Mutating a minibinder against a DUF1642 domain-containing protein

The target, a DUF1642 domain-containing protein from Lactobacillales: MKIEIDKPVVPKWFDDWYKDVPTEQDGYGATKEEHAIQLVSQVGWGNGLYKSMSNFEREHDEERVGYVLDNKTKLFHAILFGYEVEKEPLYYAKIKGWELSKGNIYWNANVREKSLFIQGKSQVGIFKTKLTKYEWNELGINDTNADFE

The starting binder, 68 residues long: KIRLSKKLRRRFRIALKFFEKFEKAAKEEADDDDDEDKEDYKKFNDASDTMKELIKKLLEEEKKEDDD

The binder lays two helices across a largely helical site. The target offers a hydrophobic surface (I37, F76, L80, F81), acidic residues around it (E33, E34, D70), a loop bearing W45, and its N-terminal stretch, M1 to I5. Every structure and outcome here is a model's prediction, with nothing measured in a laboratory.

Each candidate is made from the template, the best design so far, and compared with it. Mutated positions always belong to the binder.

1. The candidate carries K1→S, R9→Q and D40→A. K1 rests against target E4, R9 has no lasting partner, and D40 lies on the target's G44 and W45, hydrogen bonding to the W45 backbone. It ranks lower and is dropped. A40 keeps only the W45 contact, and binder F22 loses that tryptophan. A poorer fit at this loop may be the cost, though the mutations cannot be separated.

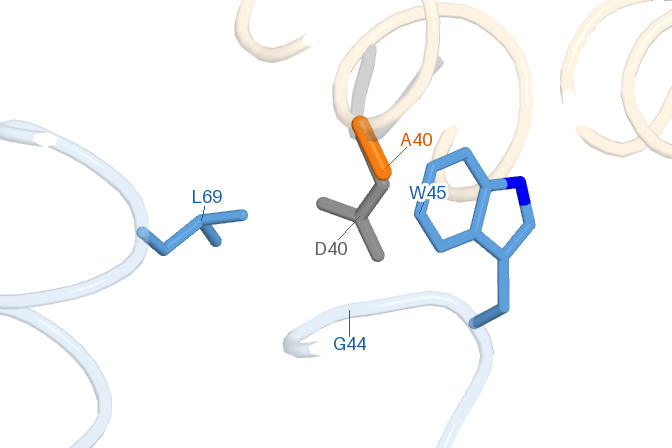
D40→A beside target G44, W45 and L69, with the old side chain gray, the new one orange and target residues blue. Here and below, any dashes link polar atoms that lie close in one sampled model; the text goes by what most predictions agree on, which may be fewer bonds.

2. Next come R3→D, near the like charge of target K2, and M51→I, which sits on target F76 and H77. The ranking is about level, so the template stays. I51 keeps both partners, suggesting that either hydrophobic side chain serves. D3 only grazes target K2, and removing the charge repulsion brings no evident benefit.

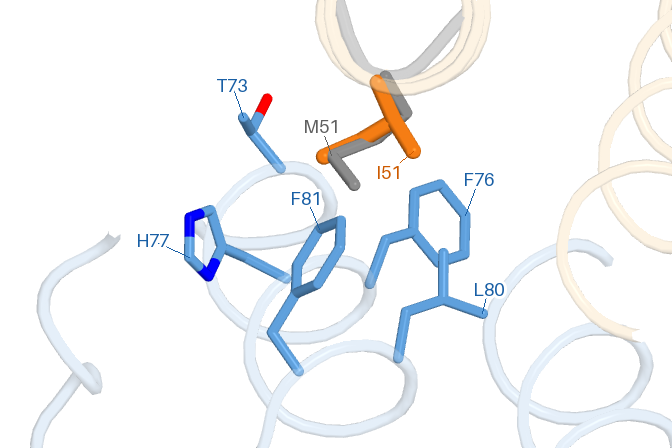
M51→I among target T73, F76, H77, L80 and F81.

3. I2→V shortens a residue touching target I5 and F81, while F19→L alters one spanning target I37 and F76. This candidate is far inferior by the score. V2 loses both partners, and L19 reaches only F76. Both mutations thin the hydrophobic contact, so either could be responsible.

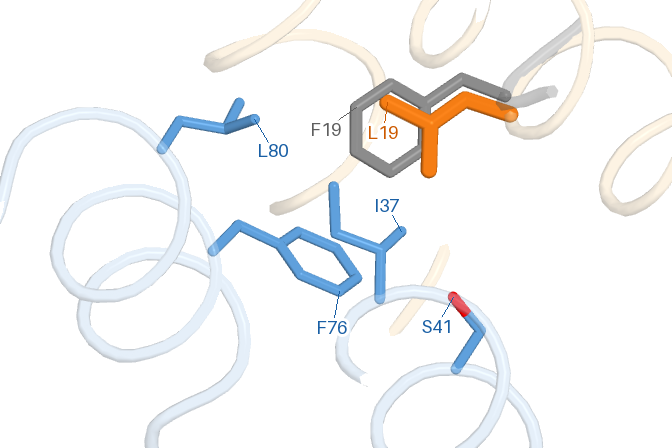
F19→L with target I37, S41, F76 and L80.

4. K1→S is paired with D37→I. K1 touches target E4, and loop residue D37 leans on target W45, with a backbone hydrogen bond to it. The pair ranks far lower. The model cannot place this binder with confidence, which leaves no contacts to explain the drop.

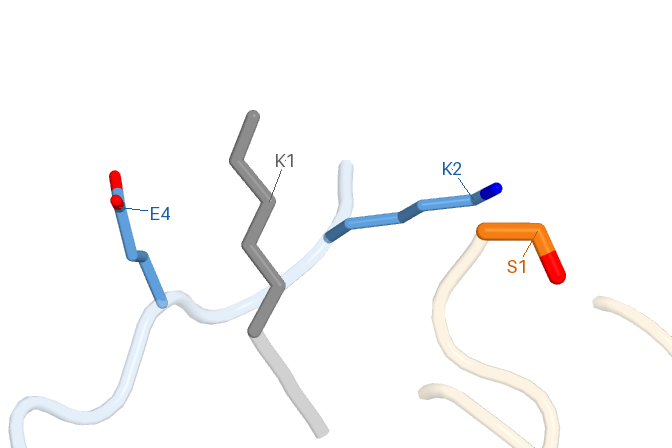
K1→S near target K2 and E4, with the candidate overlaid on the template's pose.

5. Helix 1 receives L8→M, I14→R and F22→L. L8 just brushes target L80, I14 meets target E34, and F22 covers target S41, Q42 and W45. The candidate ranks higher and becomes the template. R14 forms a salt bridge with E34, L22 shifts to target I37 and Q38, and M8 finds no regular partner. Binder F19 gains target L80, while binder D37 lets go of W45. Giving an acidic target residue a positive partner plausibly helps, but credit belongs to the set.

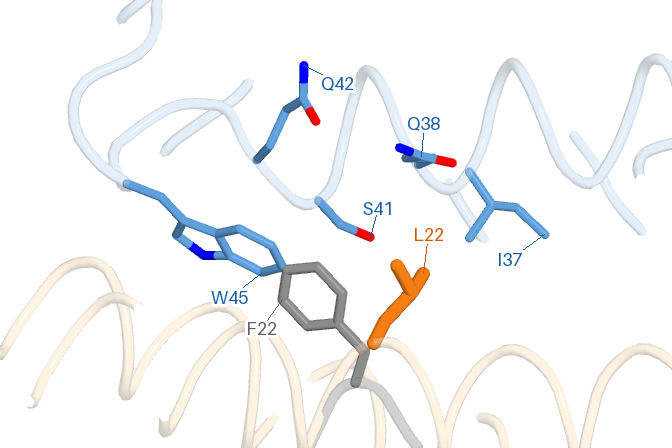
F22→L with target I37, Q38, S41, Q42 and W45.

6. K1→S now accompanies F18→L. In this template K1 touches target K2, and F18 lies across target E34, I37 and Q38. The result is superior by the score, and both mutations carry forward. L18 keeps E34 and I37, while S1 only skims the target. Binder L22 trades target I37 for W45, and binder E61 hydrogen bonds to the backbone of target M1. The smaller leucine may let helix 1 settle differently, although its effect is not isolated.

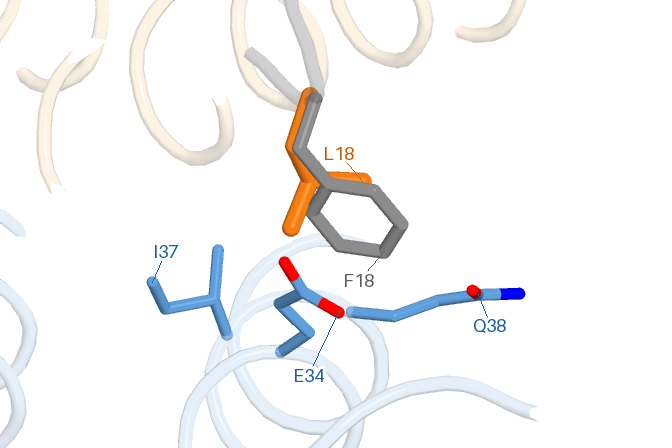
F18→L against target E34, I37 and Q38.

7. The mutations are A26→Q, K43→H and F44→Y. A26 touches target W45, K43 forms a salt bridge with target D70, and F44 contacts target S41, W45 and F76. The candidate falls far down the ranking. Q26 and H43 hydrogen bond to the target backbone at S41 and L69, but the salt bridge is gone, and binder L22, Y41 and Y44 all lose W45. The new bonds apparently cannot repay those losses.

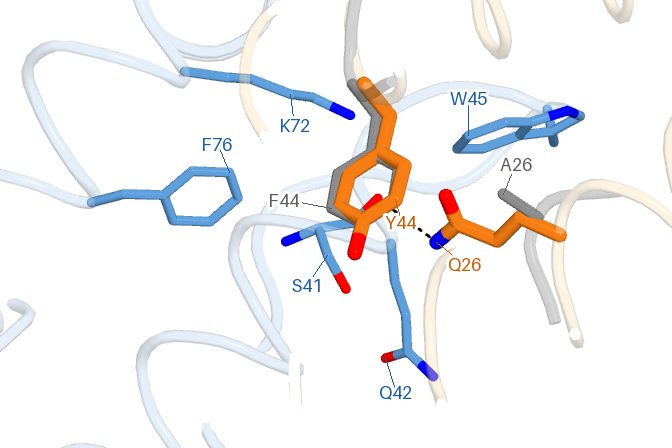
F44→Y and A26→Q with target S41, Q42, W45, K72 and F76.

8. D33→A and D37→K remove two acidic side chains from the binder's loop, neither in sustained contact with the target. By the score little changes, and the template is kept. A33 stays free, and K37 merely brushes target G44 and G46. Binder E61 loses its hydrogen bond to target M1 at no clear cost.

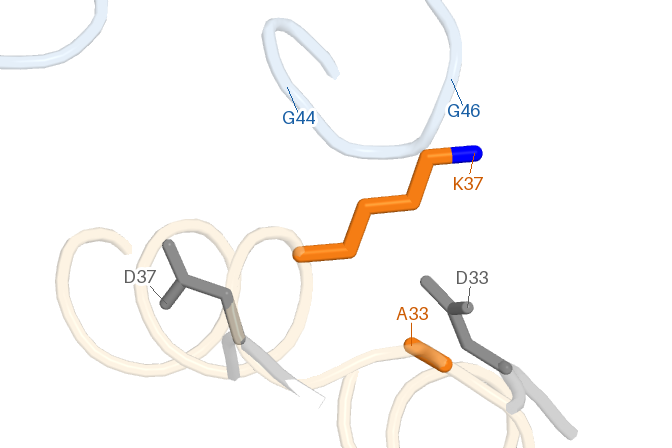
D37→K and D33→A, with target G44 and G46 and the template overlaid on the candidate's pose.

9. D37→K returns with E29→K and Y41→I. E29 grazes target W45, Y41 rests on it, and D37 is unengaged. This candidate roughly ties with the template, which stays. All three new side chains touch W45, so extra contact with the tryptophan does not guarantee a gain, and position 41 seems able to do without a ring.

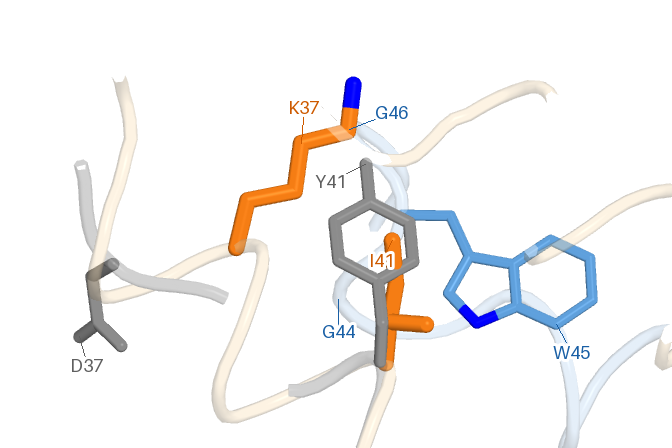
Y41→I and D37→K beside target G44, W45 and G46.

10. Here the mutations are R14→E, L18→M and Y41→K. R14 pairs with target E34, L18 touches target E34 and I37, and Y41 meets target W45. The combination ranks far lower. E14 puts negative charge beside E34, turning attraction into likely repulsion. M18 adds target Q38 and K41 keeps W45, but binder L22 and F44 lose the tryptophan. The charge reversal is the most natural suspect, though it is not tested alone.

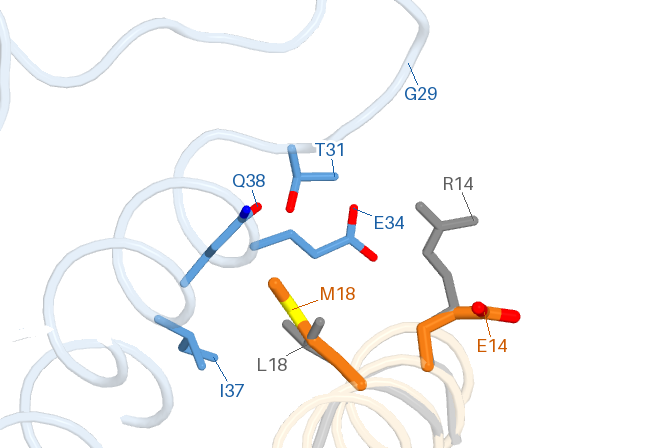
L18→M and R14→E with target G29, T31, E34, I37 and Q38.

11. F19→W, D40→Q and E61→Y each add bulk. F19 contacts target I37 and F76, D40 target G44 and L69, and E61 the target's M1. By the score, the candidate is inferior. W19 adds target L80, Q40 hydrogen bonds to the target's W45 backbone, and Y61 reaches target I3 but gives up the hydrogen bond to M1. Binder R11 loses its bond to the L80 backbone, and binder L22 and Y41 leave W45. Larger side chains may be displacing their neighbors.

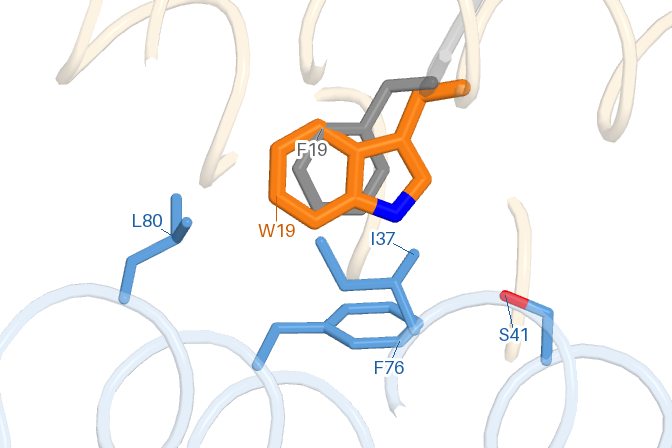
F19→W among target I37, S41, F76 and L80.

12. This candidate combines L22→Y, D40→L and Y41→H. L22 touches target Q38 and W45, D40 target G44 and L69, and Y41 target W45. It ranks below the template. Y22 exchanges W45 for target S41, L40 keeps its partners, and H41 hydrogen bonds to W45. Binder L18 loses target I37. A ring at position 22 may fit less well than leucine, consistent with candidate 5, though losing the aspartate could also matter.

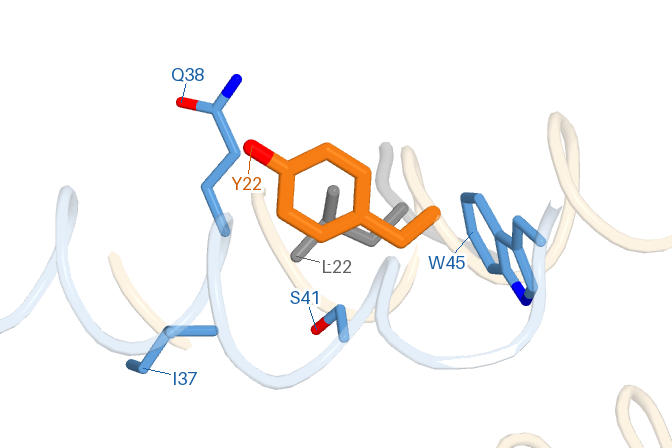
L22→Y with target I37, Q38, S41 and W45.

13. A25→Q lengthens a residue at the fringe of target W45, and M51→I revisits the contact with target F76 and H77. The ranking hardly moves, and neither is adopted. Q25 now lies against W45, and I51 again keeps both partners, supporting the idea that position 51 tolerates this exchange.

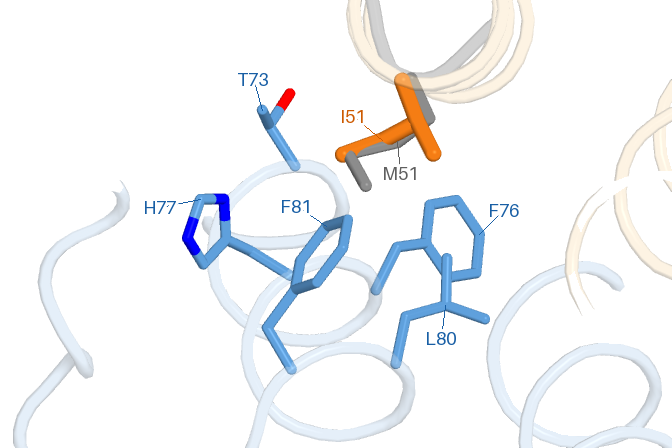
M51→I with target T73, F76, H77, L80 and F81.

14. D37→K, at the unengaged loop position, is joined by T50→I, which faces target T73. The score is essentially unchanged, as is the template. I50 keeps T73, and K37 lightly touches the target's W45 loop. With no new partner to reach, the more hydrophobic residue at 50 probably has little to add.

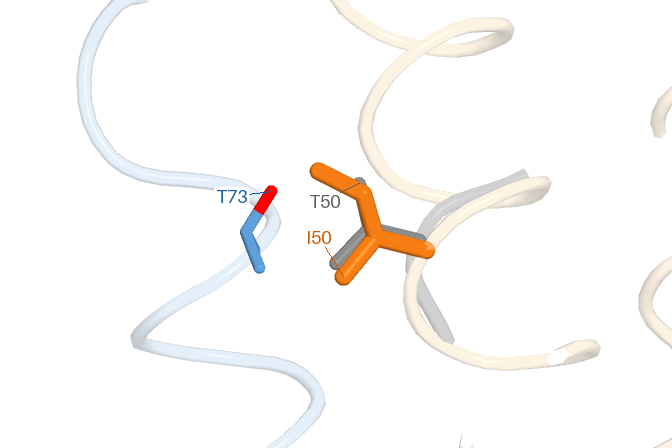
T50→I beside target T73.

15. The mutations are L18→I, F19→L and E61→L. L18 and F19 share target I37 and also touch target E34 and F76, respectively, while E61 hydrogen bonds to target M1. The candidate proves far inferior by the score, and its predicted placement is unreliable. F19→L also occurs in candidate 3, which casts suspicion on it, but a β-branched isoleucine could disturb helix 1 as well.

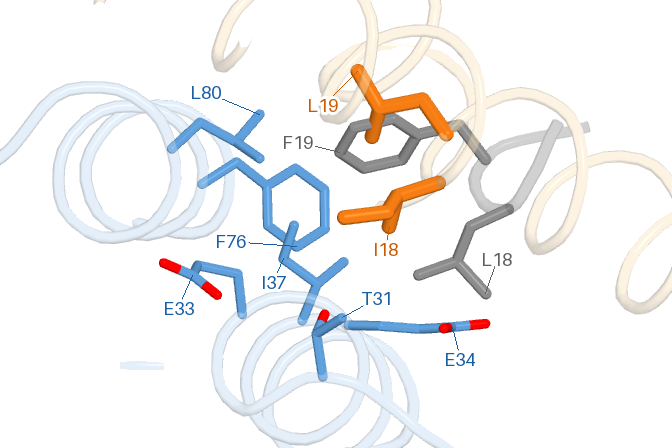
L18→I and F19→L with target T31, E33, E34, I37, F76 and L80.

16. R11→Y replaces an arginine that makes a salt bridge with target E33 and a hydrogen bond to the target's L80 backbone. I55→E alters a residue at the edge of L80. Together they rank far lower, and no trustworthy binding arrangement emerges. Tyrosine cannot supply the salt bridge, and glutamate brings charge near a hydrophobic surface, so either might be at fault.

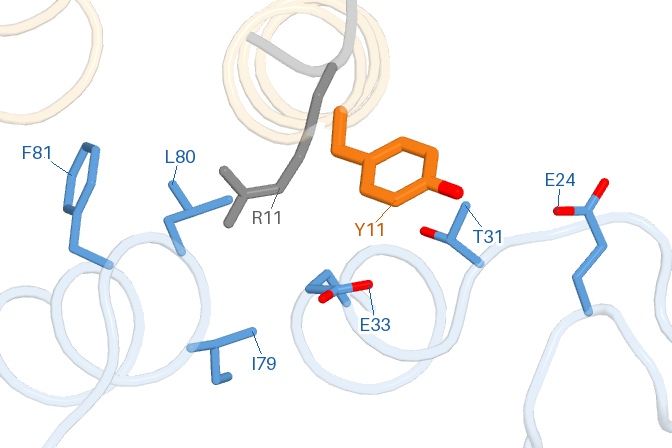
R11→Y with target E24, T31, E33, I79, L80 and F81.

17. F19→Q and Y41→N put amides where rings meet target I37 and F76, and target W45, respectively. The candidate ranks far below the template, and the model is unsure where it sits. Since position 41 accepts isoleucine in candidate 9, and every replacement of F19 accompanies a drop, the lost phenylalanine is the likelier cause.

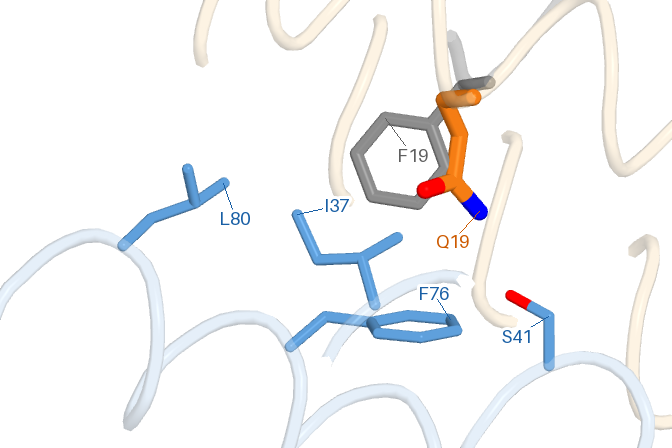
F19→Q near target I37, S41, F76 and L80, with the candidate overlaid on the template's pose.

The best design overall is candidate 6, carrying K1→S, L8→M, I14→R, F18→L and F22→L. It ranks far higher than the starting binder, and its interface is predicted with confidence.

Its sequence: SIRLSKKMRRRFRRALKLFEKLEKAAKEEADDDDDEDKEDYKKFNDASDTMKELIKKLLEEEKKEDDD

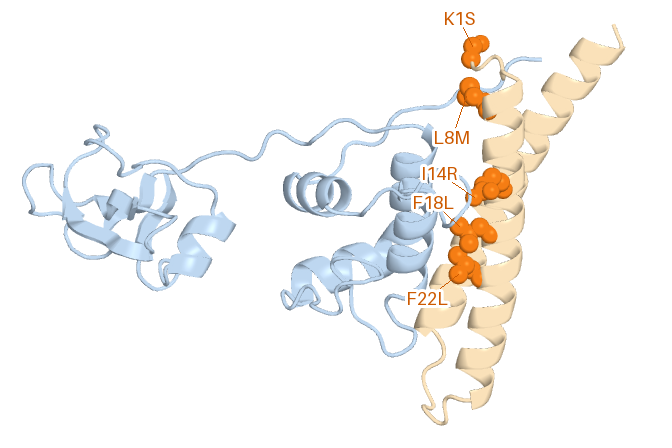
The whole final complex, with the target pale blue, the binder pale orange and side chains that differ from the start as orange spheres.

The predictions favor a hydrophobic center with matched charges around it. Binder F19 covers target I37 and F76, F44 spans target S41, W45 and F76, and leucines at 18 and 22 lie along the target's E34–Q38 stretch and W45. Binder A47 and M51 add to the cover on target F76, while I2, F12, L54 and L58 meet target F81 or the N-terminal stretch. Around these, the favored pairs are binder R11 with target E33, R14 with E34, and K43 with D70.

Because mutations always come in groups, the warnings are inferences. The predictions disfavor negative charge facing target E34, loss of those salt bridges, and smaller, larger or polar substitutes for binder F19. Every candidate replacing binder D40 also ranks lower. There appears to be room for isoleucine at binder positions 41, 50 and 51 and lysine at 37, but simply adding contacts with target W45 brings no reliable predicted gain.